Side-chain substitutions in a minibinder against a MarR family regulator

An asparagine stands out on one helix of the target, a MarR family transcriptional regulator from Bacillota. Set among largely hydrophobic neighbours, it forms hydrogen bonds with the backbone of a 71-residue helical minibinder. All structures and binding changes described here are computed, not measured.

Target sequence: MHFARYSLSKAKFNALIQLFMTGGQGLTQSELGKKLLVSRANVTRLIDRLEKEGLVVRKGDPDDKRVFQLYLTDRASMLMNTFIPIHNQYVHKIMSVLDTDEKELLITLLDKLKKGLDQC

Starting binder: MTFFEKLVAIFKKRNYTTDQIKEVLELAKTGVPLTIESDGPNDLEAAVAGNFFYAFLDVVREVKTGEPSND

Modelled complex:
Amino acid sequence: MHFARYSLSKAKFNALIQLFMTGGQGLTQSELGKKLLVSRANVTRLIDRLEKEGLVVRKGDPDDKRVFQLYLTDRASMLMNTFIPIHNQYVHKIMSVLDTDEKELLITLLDKLKKGLDQC
Amino acid sequence: MTFFEKLVAIFKKRNYTTDQIKEVLELAKTGVPLTIESDGPNDLEAAVAGNFFYAFLDVVREVKTGEPSND
């Protein structure tokens, strides 16, 4: 997968792009976890790994000493600027194996699966 | 088990709630139109939706093979 060439994974990329989209405002760990749709324990482990890799920093929240804001490092910001267009091109290339009618059918089938969950 | 039941079971094994599964499917669905209409290499919403689309495909692969992804 194209993530590994940049020392990334799906999970790492999801976390980094959410932080990137804040434009430097950062997110608390709780806010990031909600956006990632993963368990709290898994978010902590992921953040610890990203911090050790020099991609994320924790800073104390001036409004609450027990809350840490998460920010991208400059290195991670540069990585996201490089990788996002590569990722978008890769997704576009893979999806190009389907023609327009097949893509529209896929949308319909995904919506049908989602509606099936409403009955759970 | 049906395909749908296996799909839900795998998401639940990965600690997704039903509401979270719905959101993954909605983001994956959003990603498909972006491959038709997007022309921006720096479209951040396309990147997020595309990554959730891959997460969905990874679950579908496990339904078909019975083997988790190495990712």

That asparagine, Asn88, meets the binder where a loop runs into helix 3. Binder helices 1 and 2 cover the target helix that carries Ile107, Leu110, Leu113 and Leu117. Each mutant is compared with its parent, the best design up to that point.

1. With isoleucine in place of Leu7, predicted affinity for the target holds steady. In binder helix 1, the leucine only grazes target Leu113, and isoleucine finds no lasting contact, so there seems to be little to lose. The parent stays.

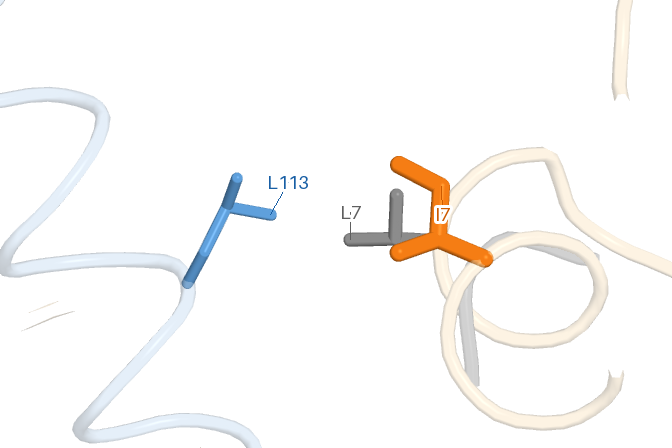
Isoleucine (orange) in place of Leu7 (gray), with target Leu113 (blue). These views use one predicted model apiece and draw its polar contacts as dashes; the text follows the consensus of the predictions, so the two can differ.

2. When asparagine is introduced in place of Val32, modelled binding is essentially unchanged. The valine, in helix 2, rests against target Met95, Lys103, Leu106 and Ile107, whereas asparagine has no steady partner. Nearby binder residues lose contacts too, although Leu34 picks up target Ile107. The contacts do not explain this tolerance, and the parent is kept.

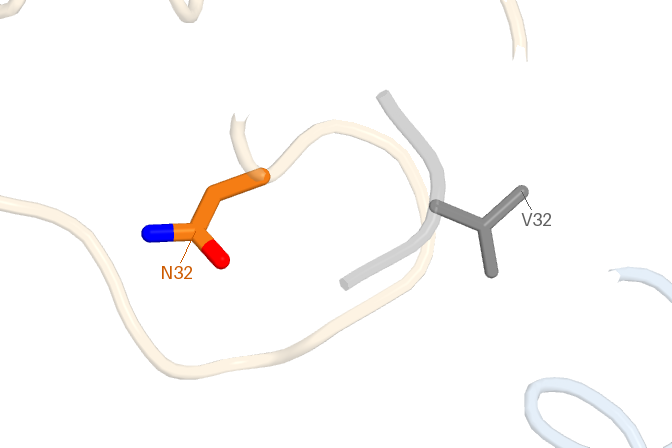
Asparagine in place of Val32, with the old binder laid onto the new pose and no target residue near enough to draw.

3. Modelling suggests that the binder gains affinity with threonine in place of Ala55. The alanine, in helix 3, makes no stable contact, while threonine just reaches target Lys10. The larger side chain may fill a little space, though so light a touch is a thin explanation. This mutant becomes the parent.

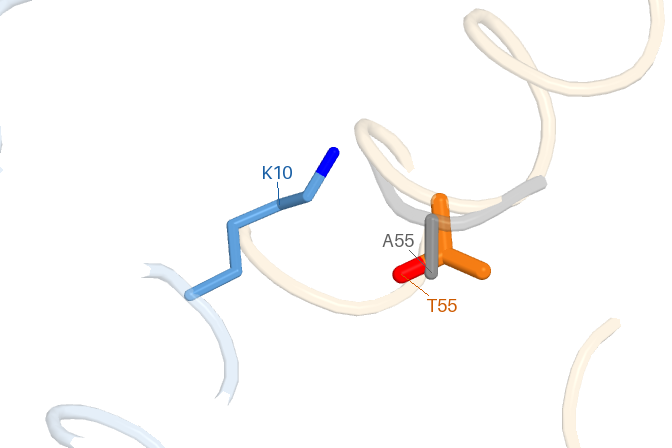
Threonine in place of Ala55, with target Lys10.

4. Take the mutant with tyrosine in place of both Lys22 and Phe53: it is predicted to bind worse. In helix 2, Tyr22 still lies against target Lys114 and Leu117 but loses the lysine's packing and salt bridge with Asp118. In helix 3, Tyr53 keeps the contacts with target Met95 and Leu106. The lost charge pair is a plausible cause, but so is a hydroxyl among nonpolar groups. Neither substitution is kept.

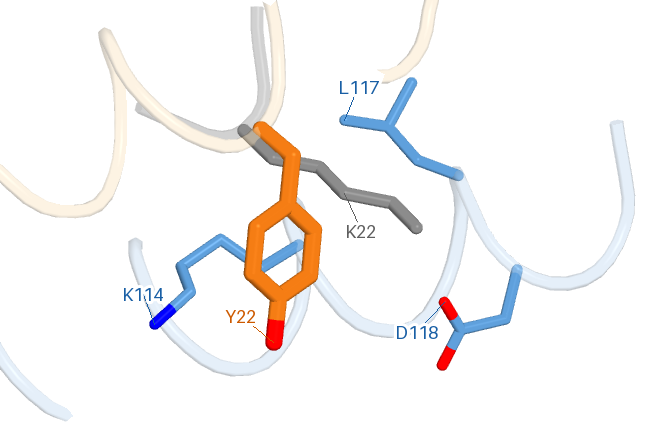
Tyrosine in place of Lys22, with target Lys114, Leu117 and Asp118.

5. Between the parent and the mutant with valine in place of Tyr16, the better predicted binder is the parent, by far. This loop tyrosine leans on target Leu37, and with valine the binder cannot be placed reliably. The ring may support both that contact and the loop's shape, but there is no trustworthy structure to show it.

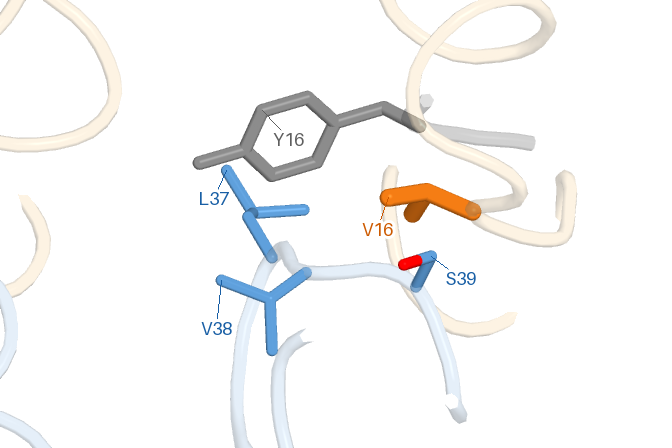
Valine in place of Tyr16, with target Leu37, Val38 and Ser39.

6. If the binder acquires alanine in place of Phe4, the complex is expected to be less stable. From helix 1, the phenyl ring covers target Leu113, Gly116, Leu117 and Cys120, while alanine merely brushes Leu113. Binder Thr18 also loses target Leu117. A glycine leaves a hollow on a helix surface, which a ring probably fills better than a methyl group. Phe4 stays.

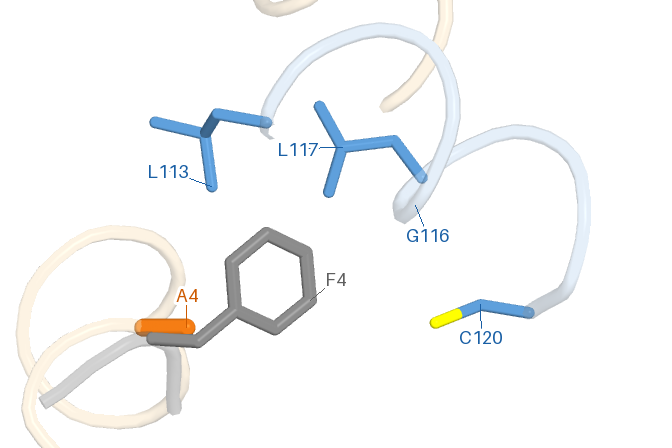
Alanine in place of Phe4, with target Leu113, Gly116, Leu117 and Cys120.

7. With leucine in place of Phe53, predicted affinity goes up. Leucine keeps target Met95 and gives up Leu106. Meanwhile binder Pro33 gains packing against target His92 and a backbone hydrogen bond to Lys103, and binder Val32 leaves Met95. The smaller hydrophobic side chain may let helix 2 settle differently. The substitution is carried forward.

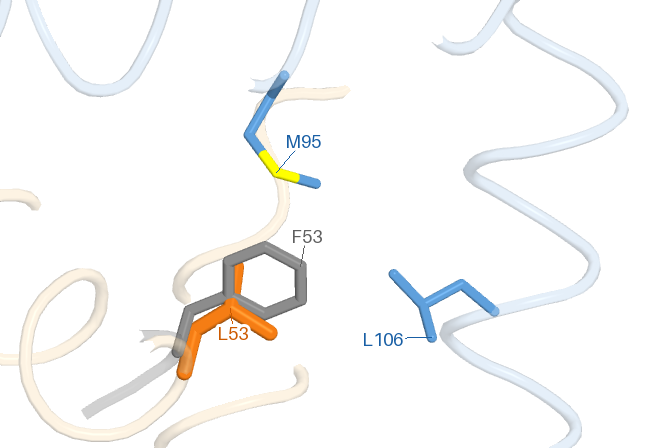
Leucine in place of Phe53, with target Met95 and Leu106.

8. When tryptophan is introduced in place of Leu25, computed binding stays about the same. The indole, on helix 2, retains target Leu113 and Lys114 and extends to Leu117, but binder Pro33 loses its hold on target His92, Met95 and Lys103. Gains and losses may cancel, and the parent stands.

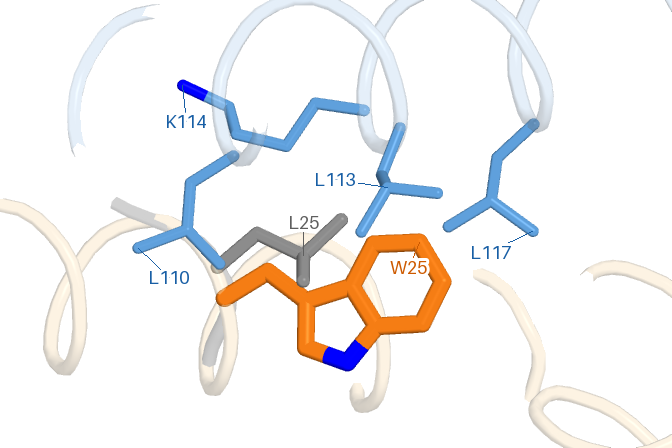
Tryptophan in place of Leu25, with target Leu110, Leu113, Lys114 and Leu117.

9. Modelling suggests that the binder loses affinity with leucine in place of Ala28. A glancing contact with target Leu110 becomes full packing, yet further along helix 2, Pro33 trades target His92 and Met95 for Ile107. The added bulk may nudge the helix out of position, so better local packing need not help the whole interface. Ala28 is retained.

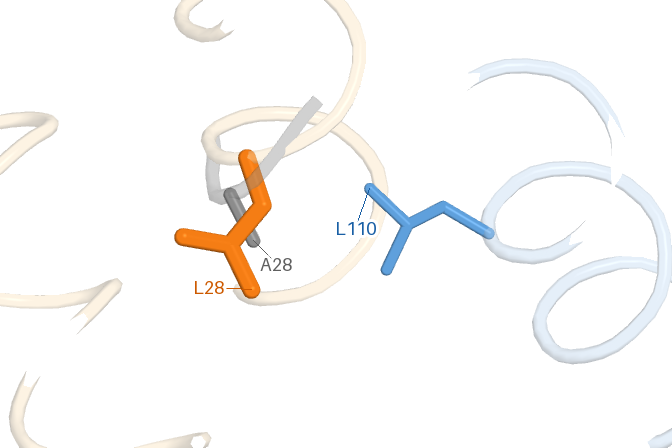
Leucine in place of Ala28, with target Leu110.

10. Take the mutant with valine in place of Pro41: it is predicted to bind worse. Both residues touch target Pro85 and make a backbone hydrogen bond to Asn88, so the local contacts offer no explanation. Proline's rigidity may help shape this binder loop, and the more distant Pro33 does lose target contacts. The parent is kept.

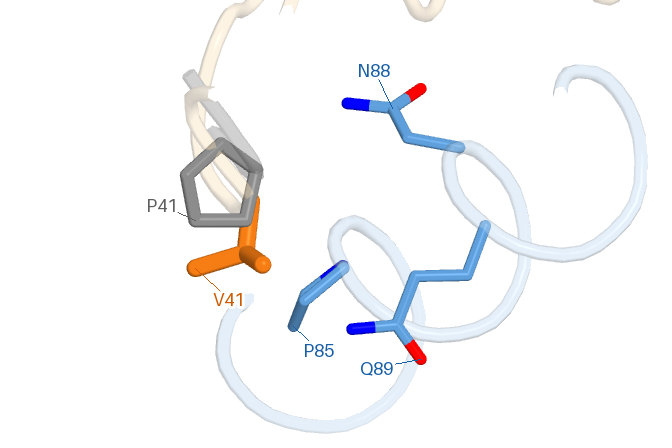
Valine in place of Pro41, with target Pro85, Asn88 and Gln89.

11. Between the parent and the mutant with leucine in place of Lys22, the stronger modelled binder is the parent. Leucine still contacts target Lys114, Leu117 and Asp118 but cannot form the salt bridge to Asp118. Tyrosine at this position lacks the same bridge, and this single substitution points more directly to the value of the positive charge.

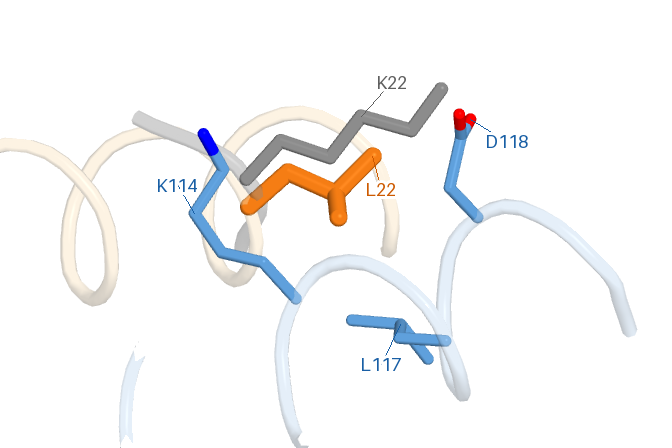
Leucine in place of Lys22, with target Lys114, Leu117 and Asp118.

12. If the binder acquires valine in place of Ala47, the complex is expected to be less stable. The alanine, in helix 3, sits lightly among target Phe13, Ile17, His87 and Asn88. Valine presses on Phe13 and Asn88, and binder Pro41 and Asp43 lose their backbone hydrogen bonds to Asn88. The branched side chain appears too bulky for the space and is not kept.

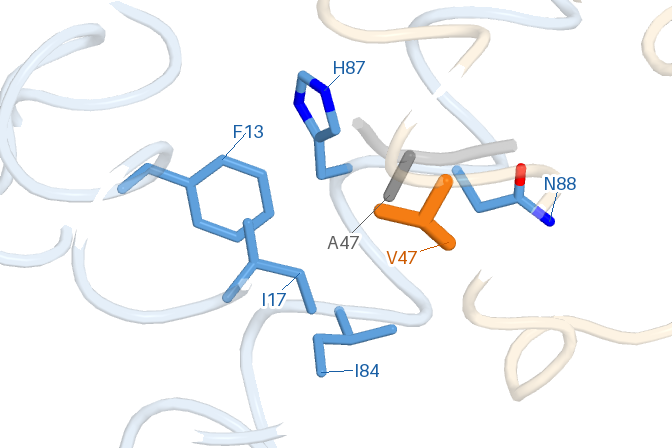
Valine in place of Ala47, with target Phe13, Ile17, Ile84, His87 and Asn88.

13. With valine in place of Phe56, predicted affinity holds steady. The helix 3 ring lies against target Leu110 and Leu113, whereas valine only skims Leu110. Binder Leu7 also loses Leu113, while binder Tyr54 gains target Tyr90, which may compensate. The parent stays.

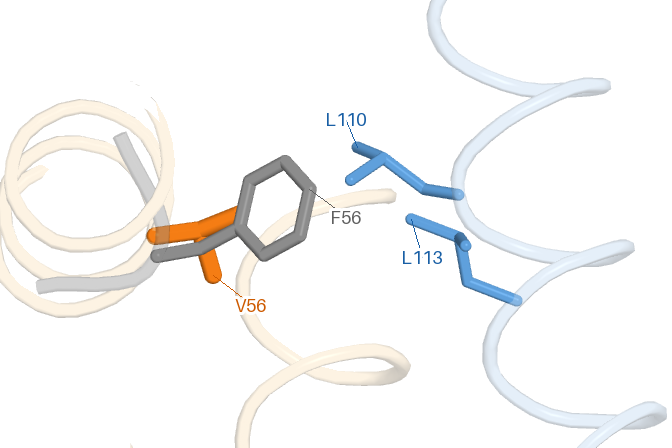
Valine in place of Phe56, with target Leu110 and Leu113.

14. When histidine is introduced in place of Ala47, modelled binding is greatly weakened. Where alanine makes only light contact, histidine packs against target Ile17, Ile84 and Asn88 and hydrogen-bonds to Asn88. Elsewhere, binder Phe4 loses target Cys120, and binder Pro33 leaves target His92 and Met95. Making room for the ring probably shifts the binder, so alanine remains.

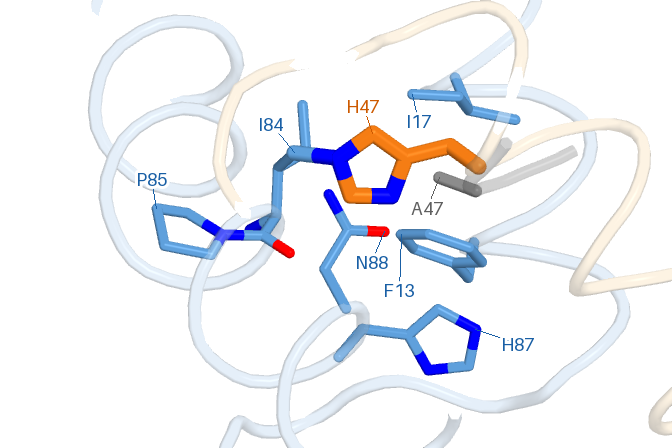
Histidine in place of Ala47, with target Phe13, Ile17, Ile84, Pro85, His87 and Asn88.

15. Modelling suggests that, with phenylalanine in place of Ala46 and leucine in place of Tyr54, the binder gains affinity. Both lie in helix 3. Ala46 hardly reaches target Asn88, but Phe46 spreads over Asn88, Val91 and His92. Tyr54 rests on target Lys10, and Leu54 adds target Phe3 and Tyr90. Either could supply useful hydrophobic packing, and the credit cannot be divided. Both pass into the new parent.

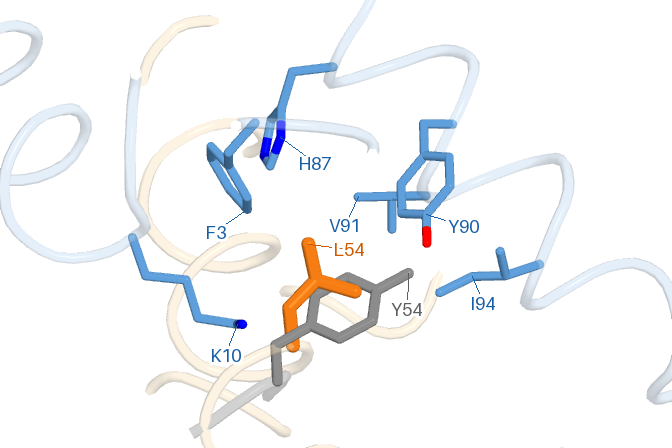
Leucine in place of Tyr54, with target Phe3, Lys10, His87, Tyr90, Val91 and Ile94.

16. Take the mutant with phenylalanine in place of Ala47: it is predicted to bind far worse. The ring contacts target Phe13, Ile17, Met80, Ile84 and His87, and the residue's backbone hydrogen bond moves from His87 to Asn88. Binder Thr18, Glu23 and Pro33 lose target Leu117, Leu37 and His92, respectively. As with valine and histidine, bulk here seems to disturb the fit elsewhere. Ala47 stays.

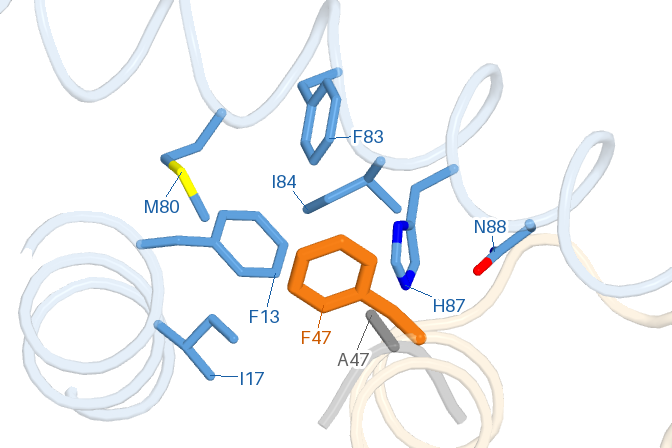
Phenylalanine in place of Ala47, with target Phe13, Ile17, Met80, Phe83, Ile84, His87 and Asn88.

17. If the binder acquires isoleucine in place of Pro33, the complex is expected to be more stable. Isoleucine settles on target Ile107, giving up proline's contacts with His92, Met95 and Lys103. Binder Thr35 now meets Met95 and hydrogen-bonds to Lys103, and binder Ala28 closes on target Leu110, though binder Leu34 leaves Ile107. Removing a proline may let helix 2 sit more comfortably. The substitution is kept.

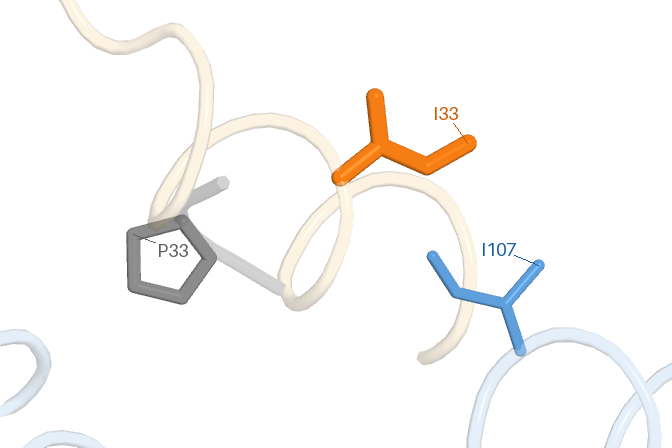
Isoleucine in place of Pro33, with target Ile107 and the old binder laid onto the new pose.

The best design overall carries Ile33, Phe46, Leu53, Leu54 and Thr55. It is predicted to bind far better than the starting binder, and its interface is modelled with confidence.

Final binder: MTFFEKLVAIFKKRNYTTDQIKEVLELAKTGVILTIESDGPNDLEFAVAGNFLLTFLDVVREVKTGEPSND

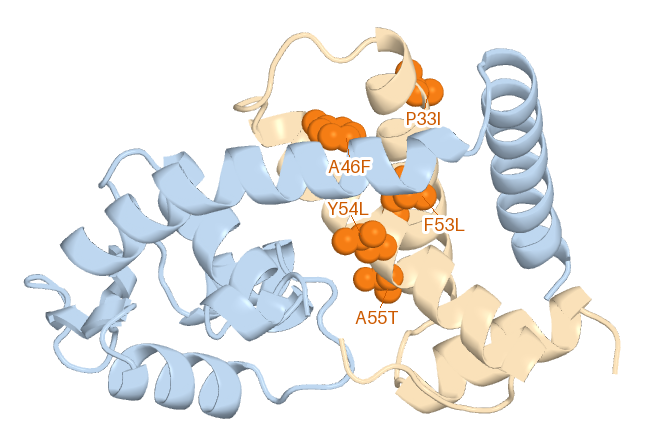
The final complex, with the target pale blue, the binder pale orange and side chains that differ from the start as orange spheres.

The predictions favor hydrophobic cover along the target helix from Ile107 to Leu117, with an aromatic ring at binder position 4 and isoleucine at 33. Beside that strip they favor a positive charge at 22 to pair with target Asp118. Binder Glu26 and Lys29 also form salt bridges, to target Lys114 and Asp111, though their worth is untested. In the binder's loops, Tyr16 near target Leu37 and Pro41 near target Asn88 are both preferred to valine.

On helix 3, the predictions favor leucine at 53 against target Met95, threonine at 55, and Phe46 together with Leu54 around target Val91. Binder positions 7, 25, 32 and 56 tolerate the substitutions tried. The changes to avoid are shrinking the rings at 4 and 16, removing the charge at 22, and adding bulk at 28 or, above all, at 47, where alanine beside target Asn88 is predicted to outperform every larger side chain tried.